# Designing a minibinder against a Micrococcales sigma-70 factor

A tyrosine, one of two side by side on a target helix, was the landmark of this site, a surface of leucines, arginines and small polar residues. The target was the DNA-directed RNA polymerase sigma-70 factor from Micrococcales, possibly just one domain of it. All structures and outcomes here were computed, so experiments might show different effects on binding.

Target sequence: MGMTFKSAAADAEFTRFVQQAAPSLLRTAWLLCGDEGRAEDLVQDALGKVYLKWGSVRAGRPAAYARRAIVNANTDRQRRRLPEILSSTAPDHSAETPSGLETIHSREVLLAALKKLPNRERQVVVLRYYVDLPEREVAEMLNVSLGSVKSSASRGLATLRASMSEKELRP

Starting binder, 69 residues: SSAARRAIIRALYAGMEYVRRILDALDDDDDDDDDDDERRRIYRAAERIWAALLSLLLNMLFSPFDDDQ

Here is the predicted structure of the unmutated complex.
């Protein structure tokens, strides 16, 4: 029983990809689903899919492949977990400094605002303005028209503007 | 740098609120006349500015490798 030389080199290359891409993938998943634990699961599953297809995906855009997998899996998990709404409570010991508390509150406000968006609008806003993908790439990834991306972005941004200005935006 | 980061986040929120008020004001006057091509261009520019500020805020709050304690 022997190991192939290509298998070891391919694993090293995949490891470098993960080190470079996983932090951004994790944050993308967190913004899409609103739960840091679910985000970890989504990224782990997506990177497993990239690994299985590494030979064909490595020469193209493996981060884009992983993001598509995250988006697809998040849609399926939302359907499956519809009856349970995850609420987060911050532990007392998580932040002692005023700066940490302000940052945690700012994240919670933004995540709550994103959760109010319909799934398509949240996907478009996150991919366009956090991941910074061009509209055409978002349209391809979501399998929707360019016009649908433009309209979803416009509606999503308008809803976020209203949500962020009324209740929780404090200097 | 923690204090600087907080100041930048506060400035982004303030800028977004300022631009939002401009957008609301432009939207309230959209019924007036035919000469709205300039207003429409200004509205679109303000939308882009608000979106750019949101992008910066998202990256500040959800930066990879950011270990906010």
């Amino acid at each position: 029983m022997g190991m192939t030389f290509k298998s070891a080199a391919a694993d090293a290359e995949f490891t470098r990809f993960v080190q470079q891409a996983a932090p951004s993938l994790l944050r993308t998943a967190w913004l899409l689903c609103g739960d840091e634990g679910r985000a970890e699961d989504l990224v782990q599953d997506a990177l497993g899919k990239v690994y299985l297809k590494w030979g064909s995906v490595r020469a193209g855009r493996p981060a884009a492949y992983a993001r598509r997998a995250i988006v697809n899996a998040n849609t399926d998990r939302q359907r499956r977990r519809l009856p349970e709404i995850l609420s987060s409570t911050a532990p007392d010991h998580s932040a002692e400094t005023p700066s940490g508390l302000e940052t945690i509150h700012s994240r919670e406000v933004l995540l709550a605002a994103l959760k109010k968006l319909p799934n398509r609008e949240r996907q478009v806003v996150v991919l366009r303005y956090y991941v910074d993908l061009p509209e055409r790439e978002v349209a391809e990834m979501l399998n929707v028209s360019l016009g649908s991306v433009k309209s979803s972005a416009s509606r999503g941004l308008a809803t976020l503007r209203a949500s962020m200005s009324e209740k929780e935006l404090r200097p | 740098s923690s204090a600087a980061r907080r100041a930048i986040i506060r400035a982004l929120y303030a800028g977004m609120e300022y631009v939002r008020r401009i957008l609301d004001a432009l939207d309230d006057d959209d019924d007036d006349d035919d000469d709205d091509d300039e207003r429409r261009r200004i509205y679109r520019a303000a939308e882009r500015i608000w979106a750019a500020l949101l992008s910066l805020l998202l990256n500040m709050l959800f930066s990879p490798f950011d270990d906010d304690q």

The binder met the target with two helices and a trailing loop. Each candidate was made from the best design so far and compared with it. Changes always refer to binder residues, and their contact partners belong to the target.

1. The first candidate combined Ala51Gly in the second helix with Ser63Asp in the loop. Ala51 had rested on the target's Tyr129, and Ser63 had made a backbone hydrogen bond to Arg27. The candidate was expected to be a stronger binder and became the best design so far. Both new residues only grazed the target, but the binder's Tyr43 and Glu47 gained hydrogen bonds to Arg161 and Ser154, and its Leu54 reached Tyr129. Removing a methyl group may have let the helix settle closer, though neither change was tested alone.

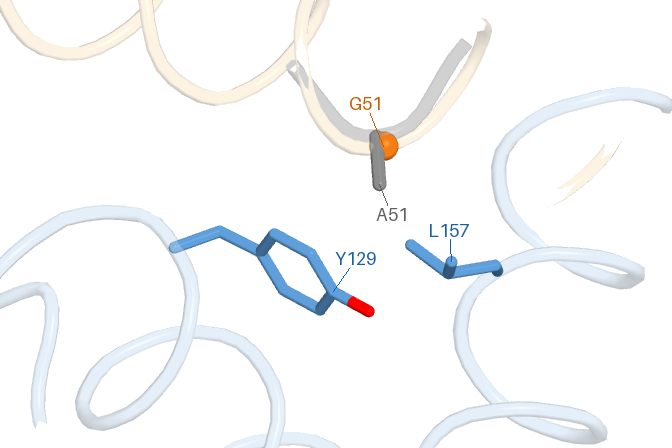
Ala51Gly beside the target's Tyr129 and Leu157, with the old side chain in gray, the new one in orange and target residues in blue. Only one of the repeated predictions is pictured each time, with dashes for its possible hydrogen bonds; the description keeps to bonds found in a majority of the models.

2. Tyr13Arg altered a first-helix residue lying against the target's Ser106 and Met164, while Leu58Tyr altered a second-helix residue nestled among Leu110, Tyr129 and Tyr130. A large predicted loss followed, and no reliable binding pose emerged. Burying a hydroxyl among greasy side chains, or trading an aromatic ring for a charge, could each have been costly.

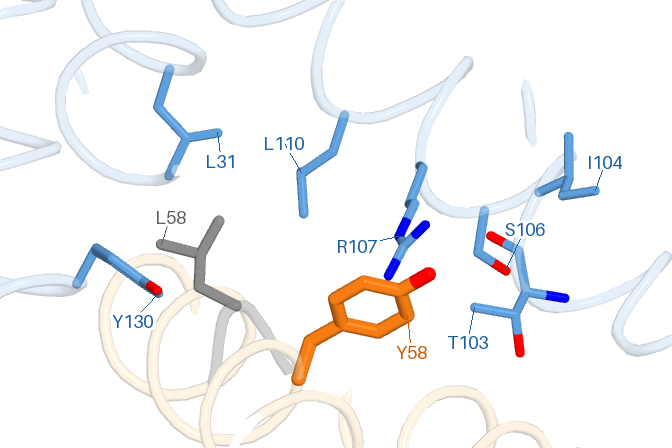
Leu58Tyr overlaid on the earlier design's pose, near the target's Leu31, Arg107, Leu110 and Tyr130.

3. Arg20Tyr and Glu47Tyr put a ring on each helix. Arg20 had lain against the target's Arg161 and Ser165, hydrogen-bonding to the latter, and Glu47 had bonded to Ser154. The pair was computed to be very unfavorable. The complex could not be modelled with confidence, perhaps because stiff rings could not reproduce the bonds of two flexible, charged side chains.

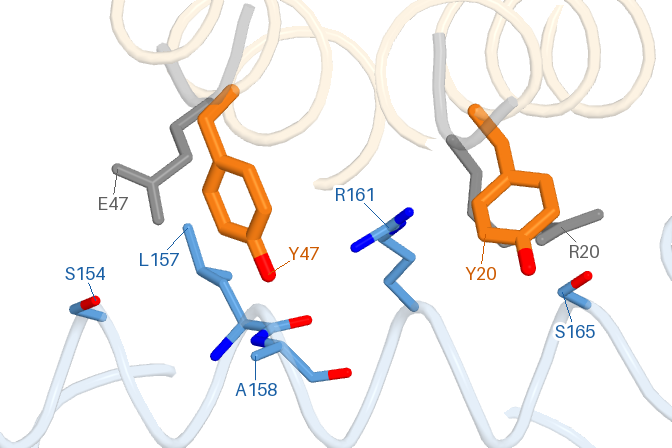
Glu47Tyr and Arg20Tyr with the target's Ser154, Leu157, Arg161 and Ser165.

4. Met16Tyr replaced a first-helix contact with the target's Met164, and Arg20Gly removed the side chain that reached Arg161 and Ser165. This candidate was expected to be a much weaker binder, with no dependable pose. Glycine offers no side-chain contacts and tends to loosen helices, although the tyrosine may also have fitted poorly.

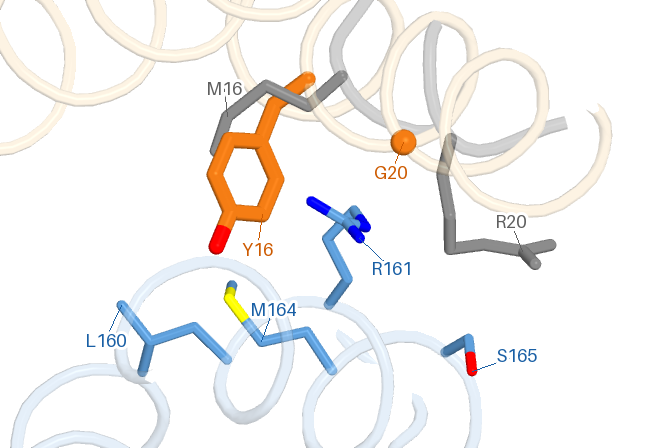
Met16Tyr and Arg20Gly opposite the target's Leu160, Arg161, Met164 and Ser165.

5. Next came Trp50Ile in the second helix and Pro64Met in the loop. Trp50 had spread across the target's Leu157, Leu160, Arg161 and Met164, while Pro64 had touched Pro23 and Ser24. The changes were expected to reduce affinity sharply, and the binder's placement became uncertain. A short, branched side chain probably could not cover that broad patch, and losing proline may have relaxed the loop.

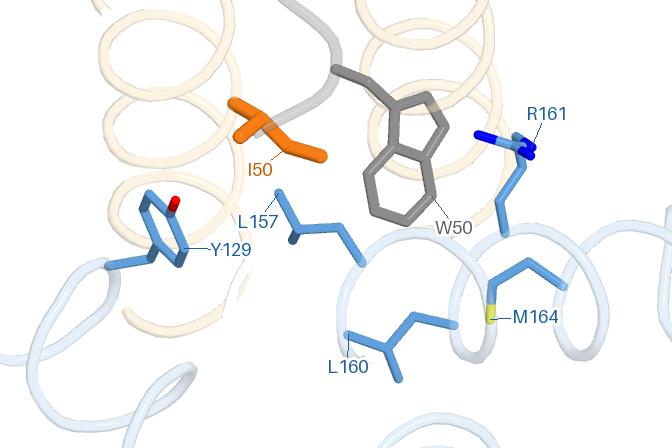
Trp50Ile facing the target's Leu157, Leu160, Arg161 and Met164.

6. Asp63Trp and Asp68Glu both fell in the loop, where Asp63 had brushed the target's Arg27 and Asp68 had no lasting partner. The result was a predicted loss. Trp63 lay against Arg27, but the binder's Phe62 lost its packing there and Pro64 left Pro23 and Ser24. With Glu68 still free of the target, the bulky ring seemed the likelier cause, gaining a contact at its neighbors' expense.

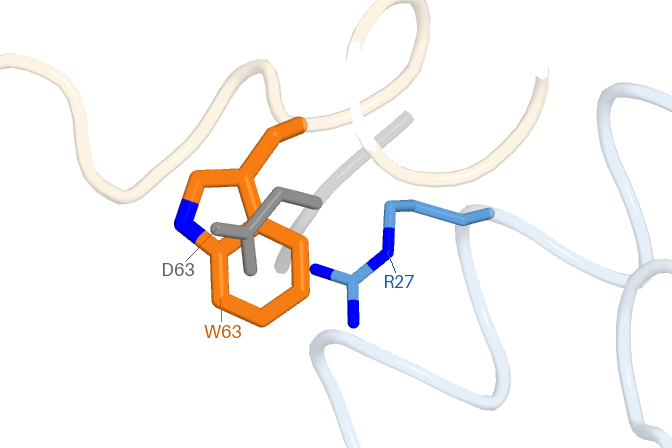
Asp63Trp next to the target's Arg27.

7. Glu17Phe changed a first-helix residue that skimmed the target's Ser165, and Leu58Lys changed the leucine held by Leu110, Tyr129 and Tyr130. Together they were predicted to be very harmful, leaving no trustworthy pose. A charge in that hydrophobic pocket was the more plausible explanation, since lysine is costly to strip of water.

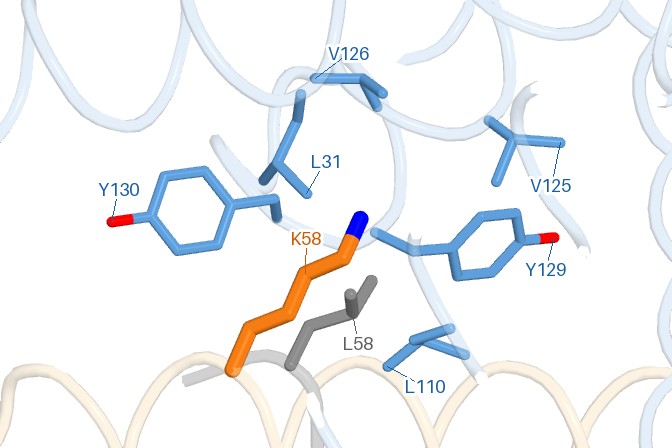
Leu58Lys superimposed on the earlier design's pose, among the target's Leu31, Leu110, Val125, Tyr129 and Tyr130.

8. Arg20Leu was paired with Ser55Val. Arg20 had contacted the target's Arg161 and Ser165, while Ser55, in the second helix, had touched Tyr129 and hydrogen-bonded to its backbone. The predicted loss was large, and no convincing complex formed. Neither new side chain could make a hydrogen bond, which may explain it. Every replacement of Arg20 had fared badly, but always alongside another change.

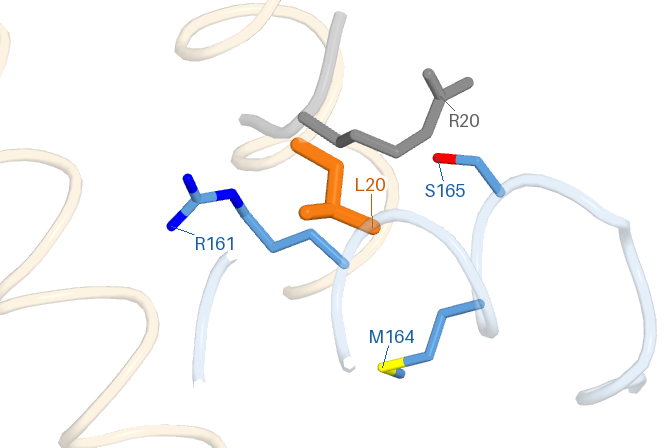
Arg20Leu near the target's Arg161, Met164 and Ser165.

9. Gly51Asn added a side chain where glycine had only skirted the target's Tyr129 and Leu157, and Leu58Ile reshaped the contact with Leu110, Tyr129 and Tyr130. The combination was computed to be strongly unfavorable. Asn51 pressed on Tyr129 and Leu157, while Ile58 exchanged Tyr129 for Leu31. The contacts that the binder's Tyr43, Glu47 and Leu54 had gained in candidate 1 all vanished, suggesting that a side chain at 51 propped the helix away, though isoleucine may have contributed.

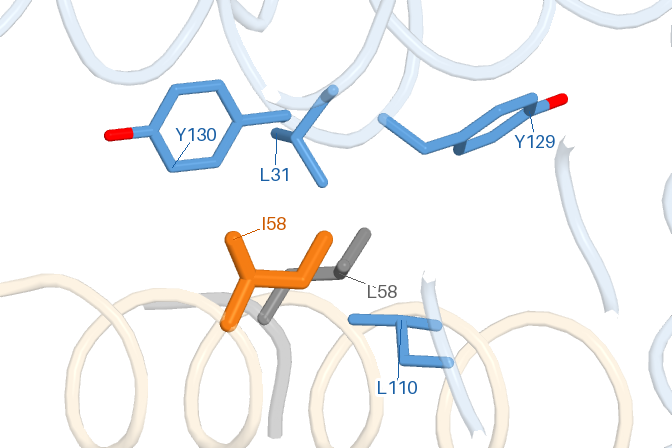
Leu58Ile among the target's Leu31, Leu110, Tyr129 and Tyr130.

10. Leu23Thr and Asn59Lys changed one residue on each helix, where Leu23 had leaned on the target's Arg161 and Asn59 on Tyr130. They were predicted to be harmless, without improving on the best design so far. Both contacts survived, Thr23 added a hydrogen bond to Arg161, and Lys59 formed a salt bridge with Asp132. The binder's Arg10, however, lost its salt bridge to Glu102, so the effects may have cancelled.

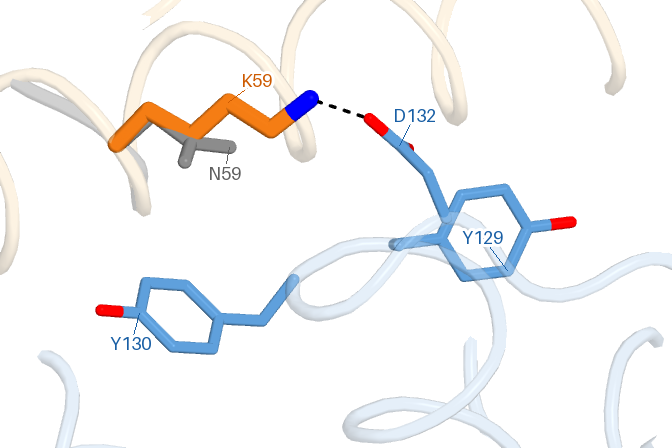
Asn59Lys with the target's Tyr129, Tyr130 and Asp132.

11. Glu17Leu altered the faint contact with the target's Ser165, and Trp50Val shrank the residue covering Leu157, Leu160, Arg161 and Met164. A far weaker binder was expected, and its pose could not be established. As with isoleucine, the likely trouble was a small, branched side chain standing in for a broad aromatic face.

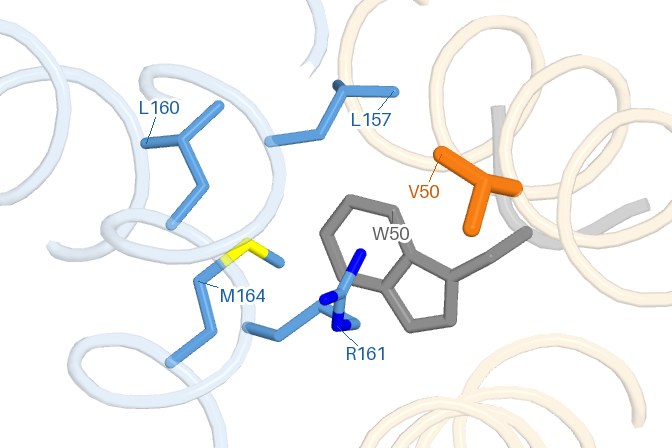
Trp50Val laid onto the earlier design's pose, by the target's Leu157, Leu160, Arg161 and Met164.

12. Glu47Leu replaced the hydrogen-bond partner of the target's Ser154, while Asp63Thr replaced the acid near Arg27. These changes were expected to reduce affinity greatly. Leu47 merely grazed Arg161, and the binder's Tyr43 lost its bond to that arginine, although Thr63 made a backbone hydrogen bond to Arg27. Removing two acids from beside target arginines probably weakened the electrostatic match.

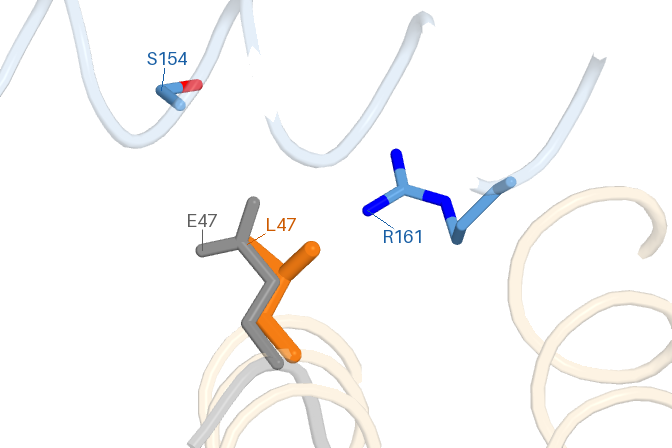
Glu47Leu near the target's Ser154 and Arg161.

13. Ile8Phe changed a first-helix residue with no regular target partner, and Asn59His changed one resting on the target's Tyr130. This brought a predicted gain, and the candidate became the best design so far. His59 kept that packing and hydrogen-bonded to both Asp132 and the backbone of Tyr130. The binder's Ser55 also bonded to Asp132, and Asp63 formed a salt bridge with Arg27. Phe62 shifted its backbone bond from Tyr130 to Arg27 and stopped packing on the latter, while Pro64 left Pro23. Histidine's polar ring plausibly organized this network, but an indirect effect of Phe8, which stayed off the target, could not be excluded.

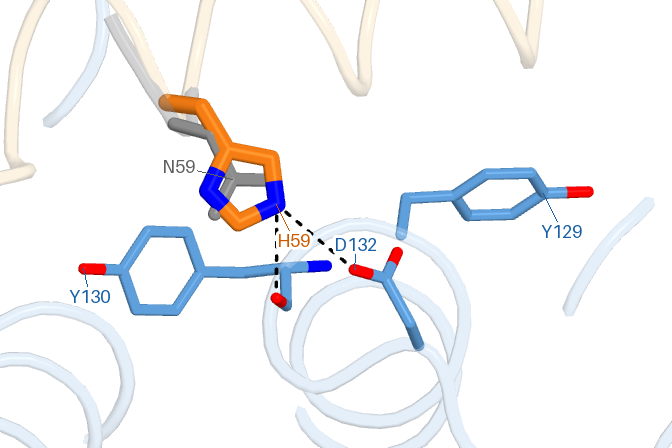
Asn59His alongside the target's Tyr129, Tyr130 and Asp132.

14. Glu47Asn and Asp63Asn neutralized two acids. Glu47 had bonded to the target's Ser154, while Asp63 by now had its salt bridge to Arg27 and a hydrogen bond and packing with Tyr130. The candidate was expected to be a weaker binder. Asn47 bonded to Arg161 instead, and Asn63 kept only a glancing contact with Tyr130. Polarity alone apparently could not replace the charge or reach of the acids.

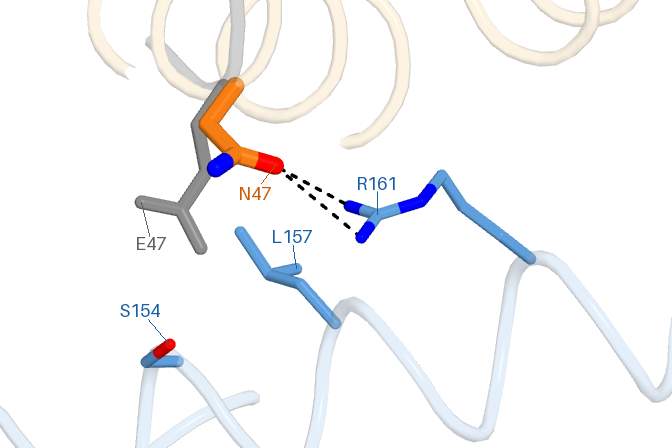
Glu47Asn with the target's Ser154, Leu157 and Arg161.

15. Glu17His revisited the light contact with the target's Ser165, and Trp50Tyr swapped the ring over Leu157, Leu160, Arg161 and Met164. Predicted affinity was essentially unchanged, and neither change was kept. His17 had no stable partner, Tyr50 held only Leu157 and Arg161, and the binder's Leu58 picked up Leu31. A smaller flat ring seemed able to preserve the core of this contact.

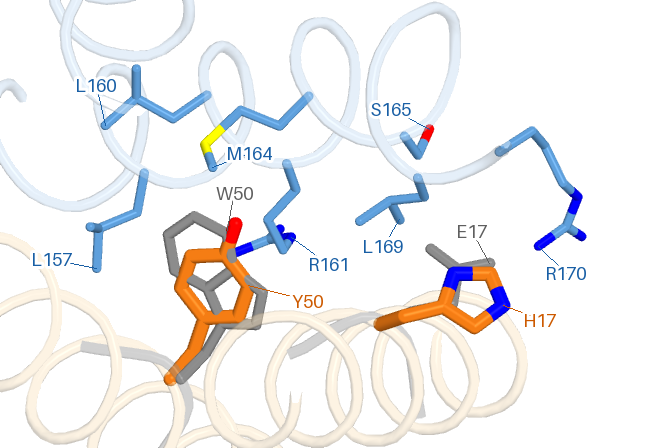
Trp50Tyr and Glu17His near the target's Leu157, Leu160, Arg161, Met164 and Ser165.

16. Ser55Met and Leu58Ile lay a helical turn apart. Ser55 had bonded to the target's Asp132 and the backbone of Tyr129, and Leu58 had touched Leu110, Tyr129 and Tyr130. The pair was predicted to be harmful. Met55 lay against both tyrosines and Asp132 without hydrogen bonds, and Ile58 again traded Tyr129 for Leu31. The binder's Leu61 gained Thr103, but Leu54 and Leu57 lost their packing and His59 its bond to Asp132. Added bulk and altered branching probably disturbed a close fit.

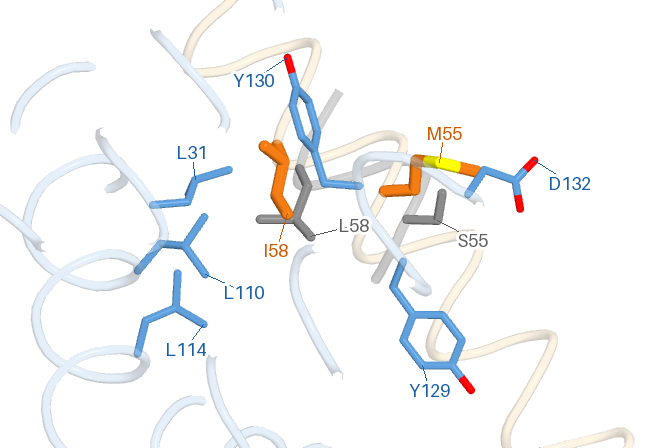
Leu58Ile and Ser55Met among the target's Leu31, Leu110, Tyr129, Tyr130 and Asp132.

17. Ser2Glu, at a first-helix position with no settled contact, accompanied Trp50Tyr, at the ring spanning the target's Leu157, Leu160, Arg161 and Met164. The outcome was computed to be neutral, so the best design so far stood. Glu2 only brushed Thr103, and Tyr50 again covered Leu157 and Arg161, supporting the idea that an aromatic face mattered more than tryptophan itself.

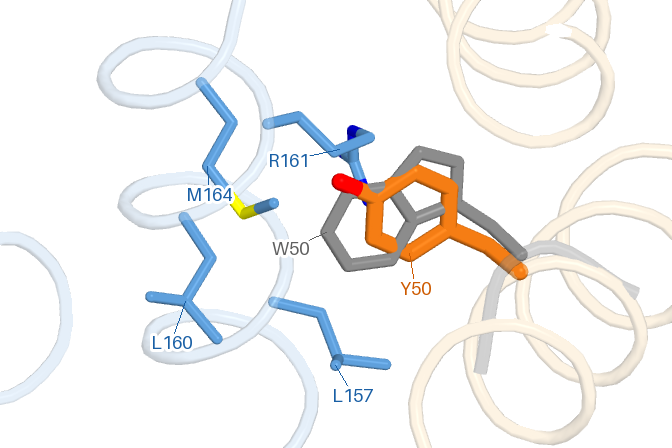
Trp50Tyr against the target's Leu157, Leu160, Arg161 and Met164.

18. Arg6Ala trimmed a first-helix residue that by then had no consistent partner, and Leu58Phe enlarged the one meeting the target's Leu110, Tyr129 and Tyr130. There was no clear predicted gain or loss, and the candidate was set aside. Ala6 stayed off the target. Phe58 kept leucine's partners and added Leu31, Leu114 and Val125, but the binder's Trp50 lost Met164 and Leu57 lost Leu110. The pocket evidently had room for a nonpolar ring, perhaps at some cost to nearby packing.

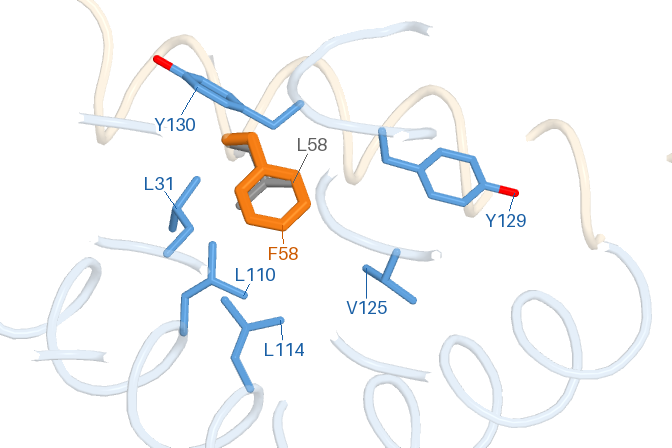
Leu58Phe surrounded by the target's Leu31, Leu110, Leu114, Val125, Tyr129 and Tyr130.

19. Arg6Val and Ile9Arg sat early in the first helix, where Arg6 was unengaged and Ile9 just reached the target's Thr103. They were predicted to be harmless but no help, and were not retained. Val6 touched Ser99, and Arg9 formed a salt bridge with Glu102 and a hydrogen bond to Thr103. The binder's Arg5 lost its own bond to Thr103 while escaping the like charge of Arg107, so one arginine may simply have taken over from another.

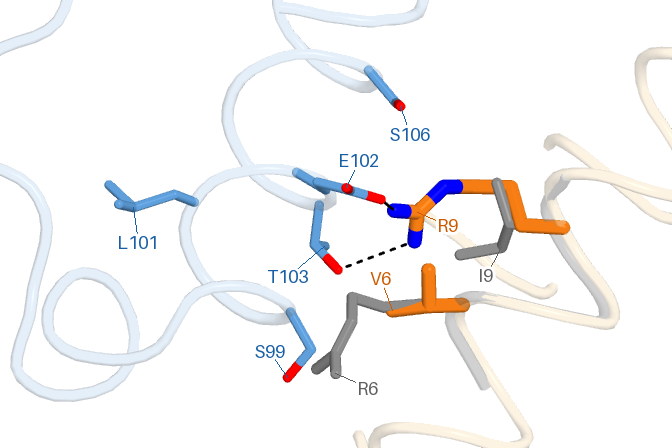
Ile9Arg and Arg6Val near the target's Ser99, Glu102, Thr103 and Ser106.

The overall best was candidate 13, carrying Ala51Gly, Ser63Asp, Ile8Phe and Asn59His. It had a confidently modelled interface and was expected to be a much stronger binder than the starting design.

Final sequence: SSAARRAFIRALYAGMEYVRRILDALDDDDDDDDDDDERRRIYRAAERIWGALLSLLLHMLFDPFDDDQ

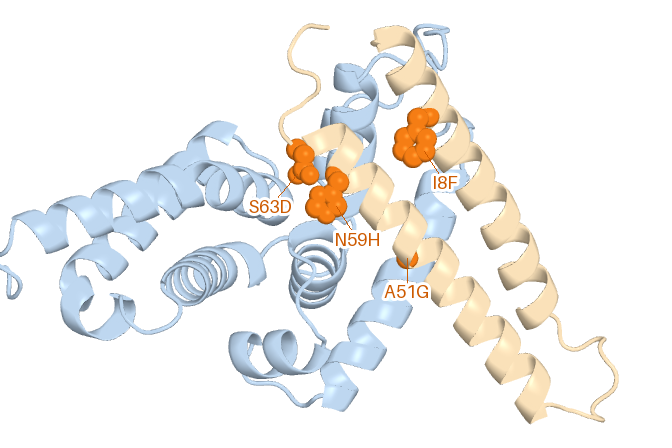
The whole final complex, with the target in pale blue, the binder in pale orange and side chains that differ from the start as orange spheres.

The predictions favored a hydrophobic core on the binder's second helix. Position 50 suited tryptophan or tyrosine over the target's Leu157 and Arg161, and position 58 suited leucine or phenylalanine against Leu110, Tyr129 and Tyr130. The binder's Leu54, Leu57, Leu61 and Phe62 extended this surface, though they were never varied. Glycine at 51 appeared to allow a close approach.

Around that core, the predictions favored specific polar partners: Glu47 for the target's Ser154, Ser55 and His59 for Asp132 and the backbone of the paired tyrosines, and Asp63 for Arg27. On the first helix, they favored keeping Tyr13 and Met16 against the target's Met164, and Arg20 against Arg161 and Ser165.

They argued against small branched residues at 50, against tyrosine, lysine or isoleucine at 58, against added bulk at 51 or 55, and against losing the acids at 47 and 63. Because changes came in pairs, these preferences remained inferences, and a new contact was no assurance of a predicted gain when neighbors lost theirs.